# Tuning a nanobody against MsrA

This site on peptide methionine sulfoxide reductase MsrA mixes aromatic and aliphatic side chains with acids and exposed loop backbone. A binder has to cover the greasy surfaces while supplying partners for the polar groups it shields from water.

Target sequence: MNPSQSPSHTPDSRRREVATLGGGCFWCTEAVFNEICGVETVVSGYSGGELANPTYQQVSTGTTGHAEVVQITFNPDQISFRELLDVFFATHDPTTRNRQGADVGPQYRSIILYHTLDQKETAEAVITELNTANLWSAPIVTEVEPFQVFYPAEAYHHDYFKRNPRQPYCQLVIAPKIAKVRKKQGVKLKAV

Starting nanobody: DVQLVESGGGLVQAGGSLRLSCAASGFPLNDDLMYWGRQAPGKGREWVSGIRVKENYTAYAKSVKGRFTISRDNAKNTLYLQMNNLKPEDTALYYCARLDSGRHGLSYWGQGTQVTVSS

Here is the predicted structure of the unmutated complex.
């Protein structure tokens, strides 16, 4: 009998899919998704508007059409796009047009920029399910639009929560979102 | 015209207590993110405690948790910091601040009130 090693039946670790999501300040969204197993990278940036190569200052005027977003590279065999959306909707208010809590402006809008038709269909199905469940006092206003271009944010913004955990915004706004995602059932989290 | 005026600082012996006040004008407290920071000689500004006023959510630096309590009185438009069991390491200029969350955490500070804890 040939004593070959039994292969591991692990998911294909090389599969990658990309999602682009906006749920308010991208420091918050970046920190949330960096907690999730199967998420390889999370890059903060700007998307959904027409101005090329925008700066943070330009986007902050609310006149560029861009949203603050994160671009997530993930292994769909470890976490599905639907599971990412479950985290997304659990960690921001999707019912407020052009705002997220105290962050007011179109750059803070709830938005899903889909990369494939499967992503579009999944997003629409999740929104329908959540509206039917009546989890909020108002309907979901999340935009579901095709992805076109992503502009990475300035280096100062990358990994902001990790580098600045004691800053007031991090303590008052980001840390409670992290605590919420770490209590969420059905999502495997990276080690602390 | 936004204004933050701190008061209640002074000299106190180790183990003692002080209550700091921050009178806010030019904006209502009830929807804001507010915090206390401090700056000791030769150090940068340090986060102490904050509150999300609408949600009544509070947070504290590890060095003060269990000893300091942040609170507010919306009718007086005033933020408070109750400081108990004070240590010489708490000696600093204490600032009240408003967090402008729409600008990714840009802050407006008052002039500060000095707290000095003798051993």
């Amino acid at each position: 009998m040939n004593p070959s090693q039994s292969p591991s039946h692990t998911p294909d670790s090389r599969r990658r899919e990309v999602a682009t999501l906006g749920g308010g300040c991208f420091w918050c969204t970046e920190a949330v998704f960096n907690e999730i197993c199967g998420v390889e990278t999370v890059v903060s940036g700007y998307s959904g508007g027409e101005l090329a190569n925008p700066t943070y200052q330009q986007v902050s005027t609310g006149t560029t059409g861009h949203a603050e977003v994160v671009q997530i590279t993930f292994n769909p065999d470890q976490i599905s796009f639907r599971e990412l959306l479950d985290v997304f909707f659990a960690t921001h208010d999707p019912t407020t047009r052009n705002r997220q809590g105290a962050d007011v402006g179109p750059q803070y809008r709830s938005i899903i920029l889909y990369h494939t038709l499967d992503q579009k269909e999944t997003a629409e199905a999740v929104i329908t399910e959540l509206n039917t469940a009546n989890l909020w006092s108002a309907p979901i206003v999340t935009e579901v639009e095709p992805f076109q271009v992503f502009y990475p944010a300035e280096a100062y913004h990358h990994d902001y929560f990790k580098r600045n955990p004691r800053q007031p915004y991090c303590q008052l706004v980001i840390a409670p979102k992290i605590a919420k995602v770490r209590k969420k059932q059905g999502v495997k989290l990276k080690a602390v | 015209d936004v204004q933050l005026v701190e008061s209640g600082g002074g000299l106190v012996q180790a183990g003692g207590s002080l209550r700091l006040s921050c009178a806010a004008s030019g904006f209502p407290l009830n929807d804001d993110l507010m915090y206390w920071g401090r700056q000791a000689p030769g150090k940068g500004r340090e986060w102490v405690s904050g509150i999300r006023v609408k949600e009544n959510y509070t947070a504290y630096a590890k060095s003060v948790k269990g000893r300091f309590t942040i609170s507010r009185d919306n009718a007086k438009n005033t933020l408070y910091l109750q400081m108990n069991n004070l240590k010489p390491e708490d000696t600093a200029l204490y600032y009240c601040a408003r967090l402008d969350s729409g600008r990714h955490g840009l802050s407006y500070w008052g002039q500060g009130t000095q707290v000095t804890v003798s051993s």

All structures and outcomes here come from computational prediction, and no binding was measured. Numbering runs sequentially along each chain, without an antibody scheme. Each variant is compared with the parent sequence, meaning the best design so far.

## 1. H104R

What does H104R do in the binder's CDR3 loop?

Result: The variant scores about level with the parent sequence, which is kept. Both side chains lie against target Cys25, Phe26, Trp27 and Tyr56 and hydrogen-bond to Tyr56. Arginine also reaches target Tyr169 and turns a hydrogen bond with Glu68 into a salt bridge, without evident benefit.

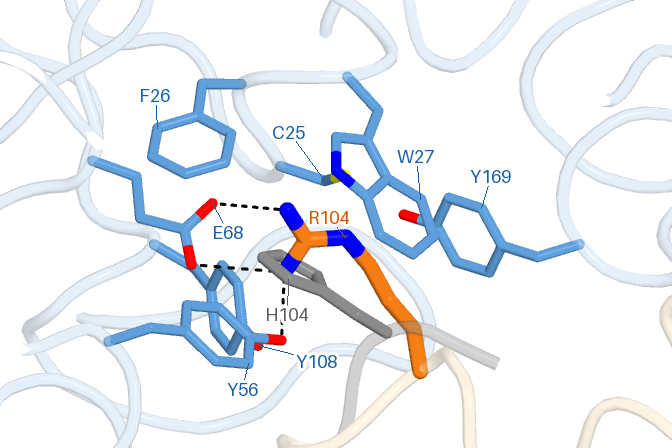
H104R, with the old side chain gray, the new one orange, and target residues including Trp27 and Glu68 blue. The close-ups each come from a single predicted structure, whose polar contacts are dashed; some don't hold up in repeat predictions, and the text doesn't count them.

## 2. R52I, L99I, S101Y

How does R52I in CDR2 fare with L99I and S101Y in CDR3?

Result: It scores far below the parent sequence. No reliable pose emerges. Losing the hydrogen bonds from binder Arg52 to the target's Leu172 backbone and from binder Ser101 to target Asp103 may contribute.

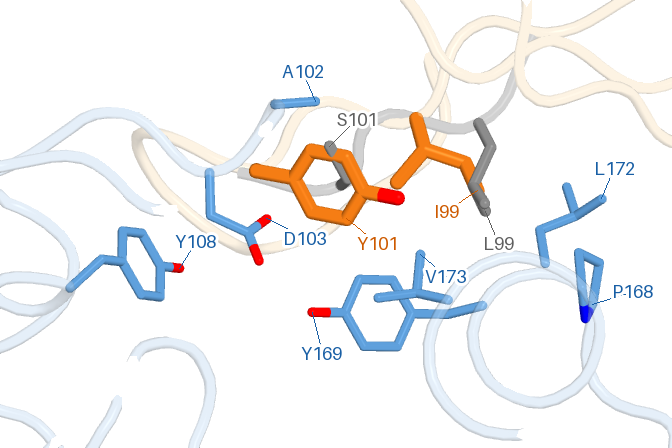
S101Y and L99I, with target Asp103, Pro168 and Tyr169.

## 3. S101P, G102Y

What follows from pairing S101P and G102Y in CDR3?

Result: The pair is superior by the score and is carried forward. The old residues both hydrogen-bond to target Asp103. Now binder Pro101 makes a backbone-to-backbone hydrogen bond with target Val104, both new rings rest on that valine, and the binder's Tyr102 backbone bonds to target Gln107 as well as Tyr108.

Proline may stiffen the loop while tyrosine adds packing surface. Elsewhere, binder Asp31 gains a salt bridge with target Arg99, and binder His104 loses its packing against target Phe26 and Tyr56.

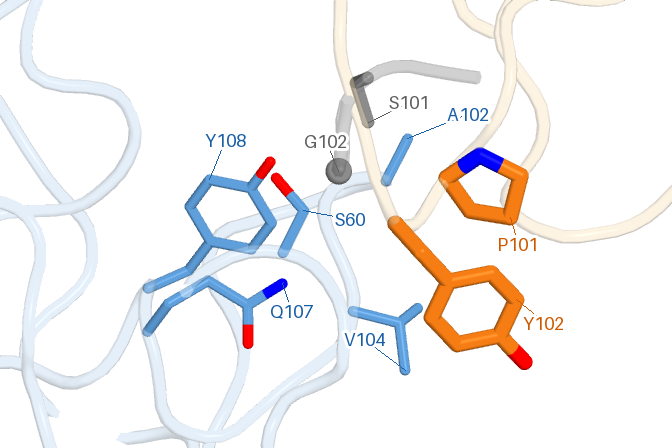
S101P and G102Y near target Val104, Gln107 and Tyr108, with the old binder overlaid on the new pose.

## 4. H104R

How does H104R fare in this altered loop?

Result: Here it scores below the parent sequence. Arginine trades histidine's hydrogen bond to target Asp103 for a salt bridge with Glu68 and side-chain bonds to Tyr56 and Tyr108. Binder Pro101 loses its packing against target Val104, which may offset those gains.

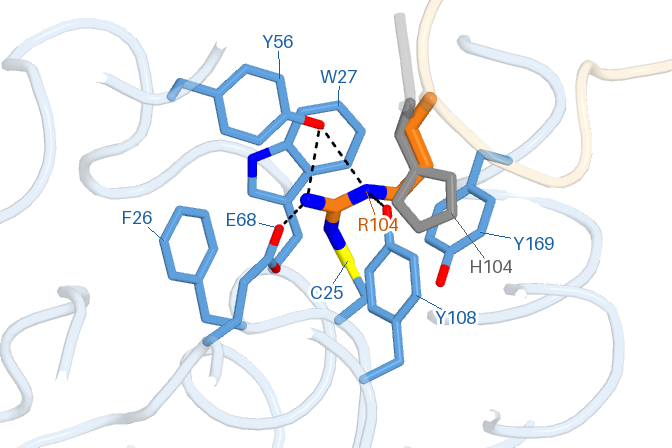
H104R, with target Tyr56, Glu68 and Tyr108.

## 5. R103D

What does reversing a CDR3 charge with R103D do?

Result: The score is essentially unchanged, so the parent sequence stays. Either side chain touches target Tyr56 and Ser60. Aspartate adds a hydrogen bond to Tyr56, while binder His104 loses its backbone bond to that tyrosine and gains a bond to target Tyr108, perhaps an even exchange.

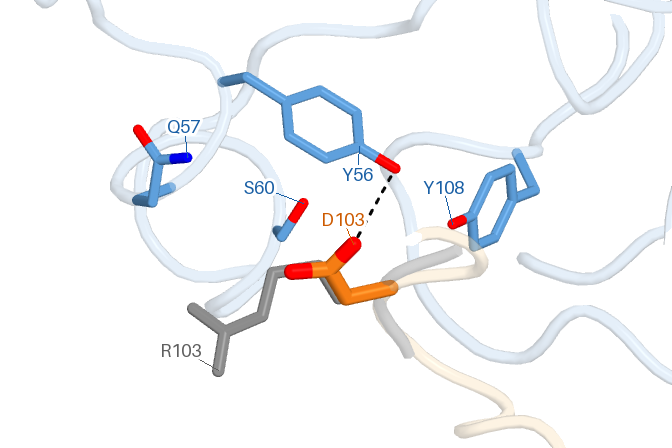
R103D, with target Tyr56 and Ser60.

## 6. L33I, H104R

What if L33I in CDR1 accompanies H104R?

Result: By the score, this variant is inferior. Arginine again pairs with target Glu68. Binder Ile33 keeps target Ala102 but exchanges Tyr169 and Val173 for Leu172, and binder Leu99 leaves target Pro168. H104R alone also falls short, so isoleucine need not be responsible.

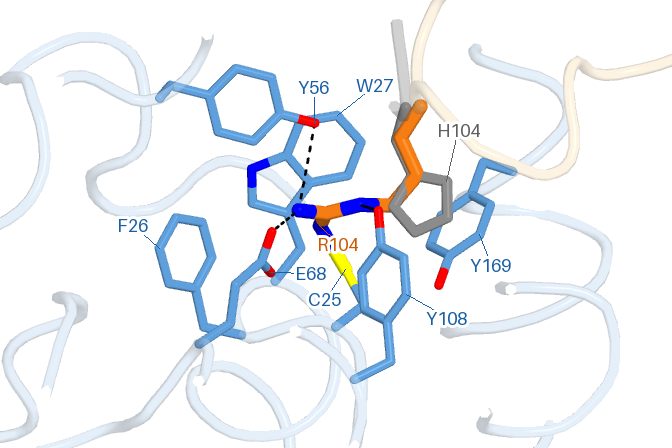
H104R, with target Trp27, Glu68 and Tyr169.

## 7. M34L, H104R, G105L

How does M34L in CDR1 combine with H104R and G105L in CDR3?

Result: The combination is far inferior by the score. Binder position 34 stays peripheral, Arg104 reaches target Glu68, and binder Leu105 presses on target Trp27, which glycine only grazes. However, binder Tyr102 loses its backbone bonds to target Gln107 and Tyr108, suggesting a displaced loop.

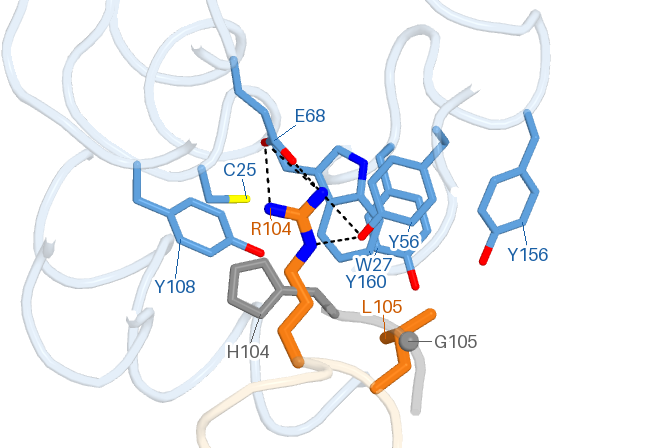
H104R and G105L, with target Trp27, Tyr56 and Glu68.

## 8. G50L, Y102I, H104F

What comes of G50L in CDR2 with Y102I and H104F in CDR3?

Result: This variant scores far below the parent sequence. Its placement is uncertain, so contacts cannot identify a cause. Phenylalanine cannot reproduce histidine's hydrogen bond to target Asp103, but crowding at binder position 50 or losing the tyrosine ring could also matter.

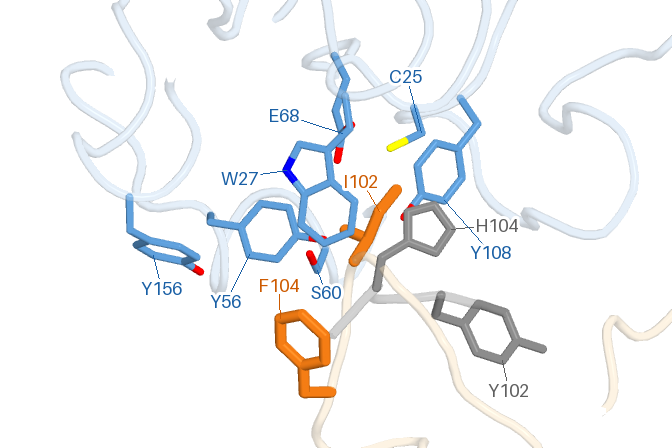
H104F and Y102I overlaid on the earlier pose, with target Trp27, Tyr56 and Tyr108.

## 9. L33I, R103D, H104R

What happens when L33I, R103D and H104R come together?

Result: The trio scores above the parent sequence and replaces it. Binder Asp103 and Arg104 both hydrogen-bond to target Tyr56, and the arginine forms its salt bridge with target Glu68. Binder Ile33 retains contact with target Ala102.

Only R103D separates this from variant 6, so a mutation that is neutral alone helps in this background. The acid may balance the neighboring arginine's charge.

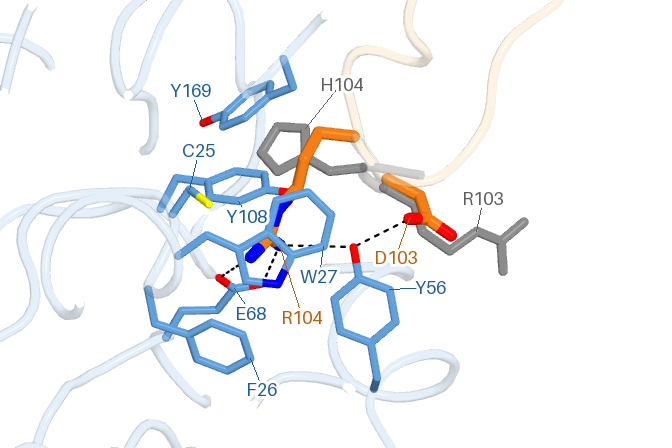
H104R and R103D, with target Trp27, Tyr56 and Glu68.

## 10. P28T, D103N

What is the effect of P28T in CDR1 with D103N in CDR3?

Result: The pair is inferior by the score. Binder position 28 has no lasting target contact either way. Binder Asn103 touches target Ser60 but loses aspartate's hydrogen bond and packing with Tyr56, suggesting that similar shape is not enough.

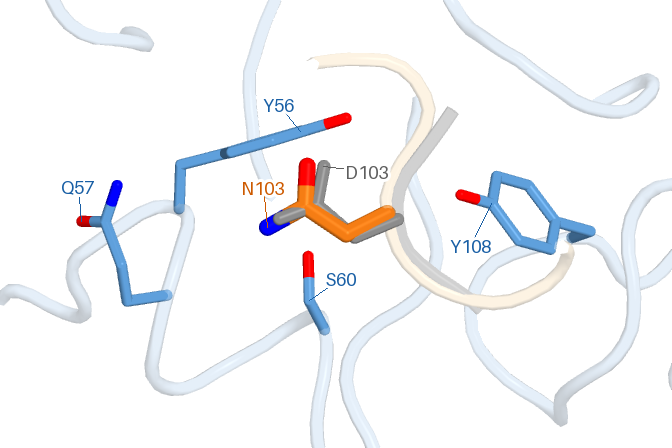
D103N, with target Tyr56 and Ser60.

## 11. D103I, L106S

How does CDR3 respond to D103I and L106S?

Result: The variant scores far below the parent sequence. Isoleucine only brushes target Tyr56 and cannot replace aspartate's hydrogen bond. Binder position 106 makes no persistent target contact, though serine there might alter the loop's own packing.

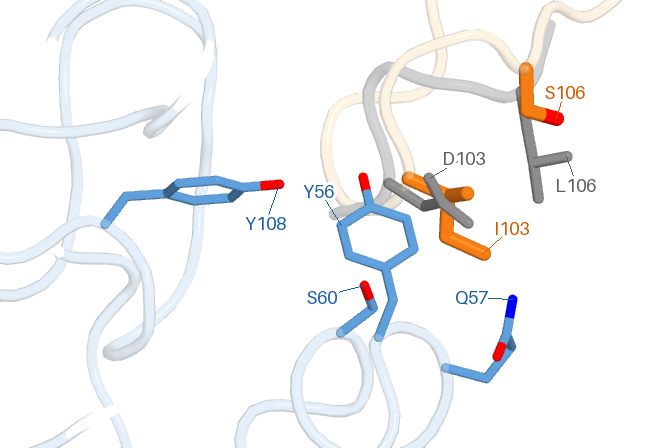
D103I and L106S, with target Tyr56, Ser60 and Tyr108.

## 12. D31E, R52F, Y102V

What do D31E, R52F and Y102V, one in each CDR, do together?

Result: By the score, they are far inferior. Binder Glu31 gains a salt bridge with target Arg99. Binder Phe52 gives up arginine's bond to the target's Leu172 backbone and lies against Gly101, Ala102 and Val173. Binder Val102 keeps its backbone bonds but loses tyrosine's contact with target Val104. Either loss could outweigh the new ion pair.

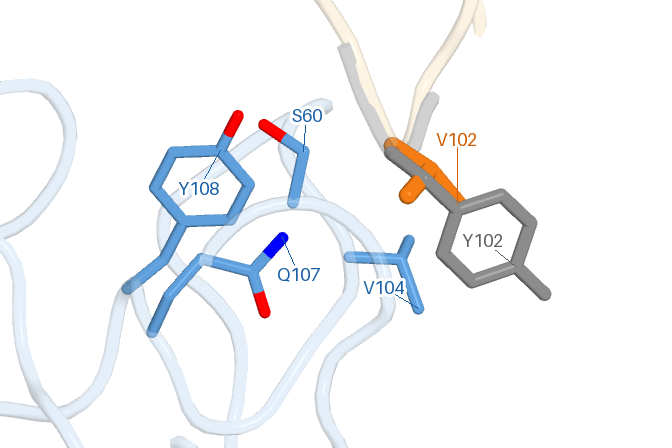
Y102V, with target Val104, Gln107 and Tyr108.

## 13. L99I

What does L99I in CDR3 do alone?

Result: It is superior by the score and joins the parent sequence. Both isomers contact target Tyr169, while binder Ile33 gains contact with target Leu172. Branching closer to the backbone may let this hydrophobic cluster fit more snugly.

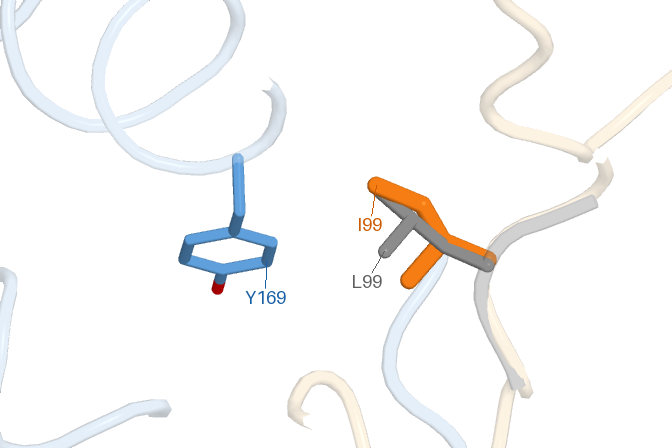
L99I, with target Tyr169.

## 14. I99R, P101A, R104P

Where do I99R, P101A and R104P in CDR3 leave the design?

Result: It scores far below the parent sequence. No dependable complex is predicted. Possible causes include placing a charge beside target Tyr169, loosening the loop at binder position 101, and removing the partner of target Glu68.

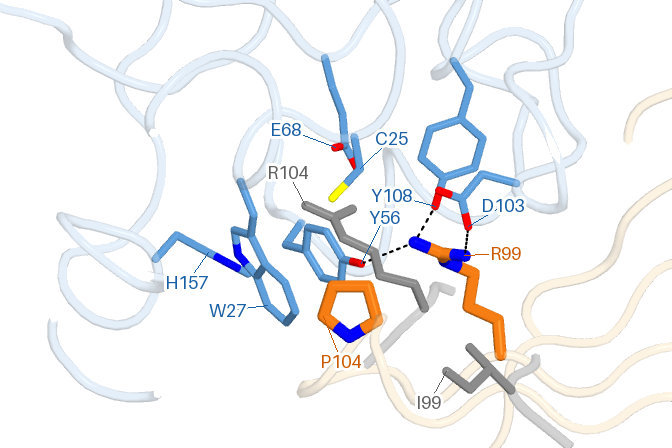
R104P and I99R, with target Trp27, Tyr56 and Glu68.

## 15. I99L, Y102G

What if I99L and Y102G restore two starting CDR3 residues?

Result: The reversion is far inferior by the score. Binder Leu99 still meets target Tyr169, but binder Gly102 loses the packing against target Val104 and the backbone bonds to Gln107 and Tyr108. Only Y102G separates this from variant 9, so the missing tyrosine probably explains much of the drop.

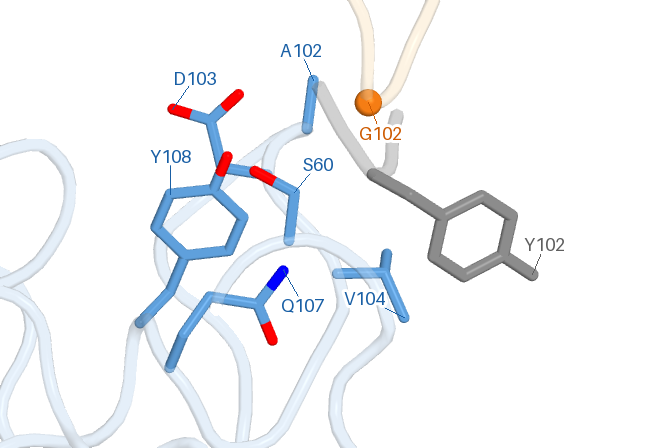
Y102G, with target Val104, Gln107 and Tyr108.

## 16. P101M, G105W

How do the larger CDR3 side chains of P101M and G105W fare?

Result: Together they score below the parent sequence. Binder Met101 preserves proline's contacts with target Val104, and binder Trp105 adds packing against target Trp27, Tyr156 and Tyr160. These contacts do not explain the decline.

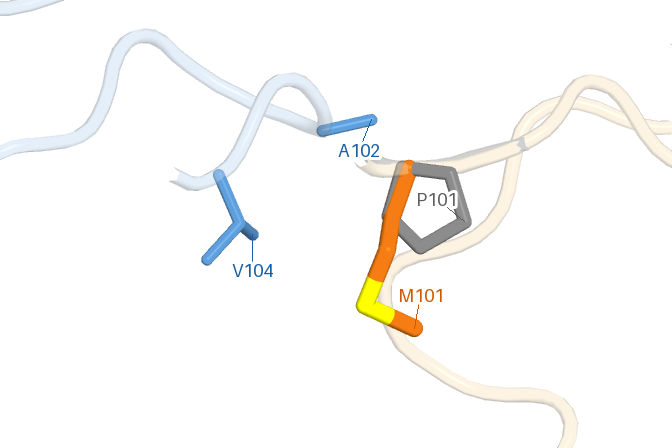
P101M, with target Ala102 and Val104.

## 17. I33F, R52L, P101W

What happens with I33F, R52L and P101W across the three CDRs?

Result: The variant is far inferior by the score. It cannot be placed reliably on the target. Leucine cannot make arginine's bond to the target's Leu172 backbone, and the larger rings may crowd target Ala102 and Val104.

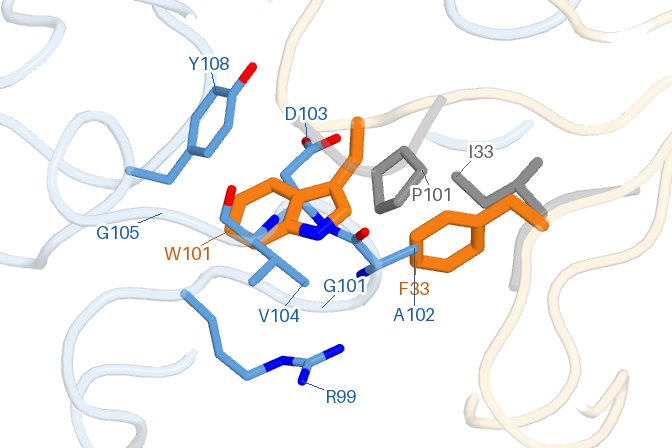
P101W and I33F overlaid on the earlier pose, with target Ala102, Asp103 and Val104.

## The resulting design

Variant 13 is the best overall, carrying L33I, L99I, S101P, G102Y, R103D and H104R. It scores far above the starting nanobody, and its interface is predicted with confidence.

Final sequence: DVQLVESGGGLVQAGGSLRLSCAASGFPLNDDIMYWGRQAPGKGREWVSGIRVKENYTAYAKSVKGRFTISRDNAKNTLYLQMNNLKPEDTALYYCARIDPYDRGLSYWGQGTQVTVSS

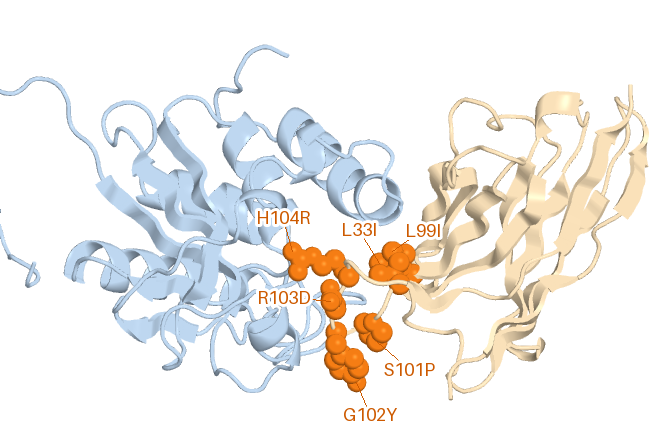
The final complex, with the target pale blue, the binder pale orange and side chains that differ from the start as orange spheres.

## What this target wants

The predictions favor hydrophobic cover over the target's helical stretch from Pro168 to Pro176. Binder Tyr35, Trp47 and Tyr57 supply rings, Ile33 and Ile99 add compact aliphatic packing, and Arg52 hydrogen-bonds to the target's Leu172 backbone.

In CDR3, they favor binder Pro101 and Tyr102 against target Val104, with backbone hydrogen bonds along that target loop. They also favor binder Asp103 and Arg104 as a pair: both bond to target Tyr56, and the arginine lies against target Trp27 and reaches Glu68. Neither mutation helps alone.

The predictions argue against shrinking binder Tyr102, neutralizing its Asp103, making positions 52 or 104 nonpolar, or adding bulk at Gly105. These warnings come from combined mutations, so individual blame is mostly uncertain. An added contact or salt bridge is best judged alongside what the rest of the loop gives up.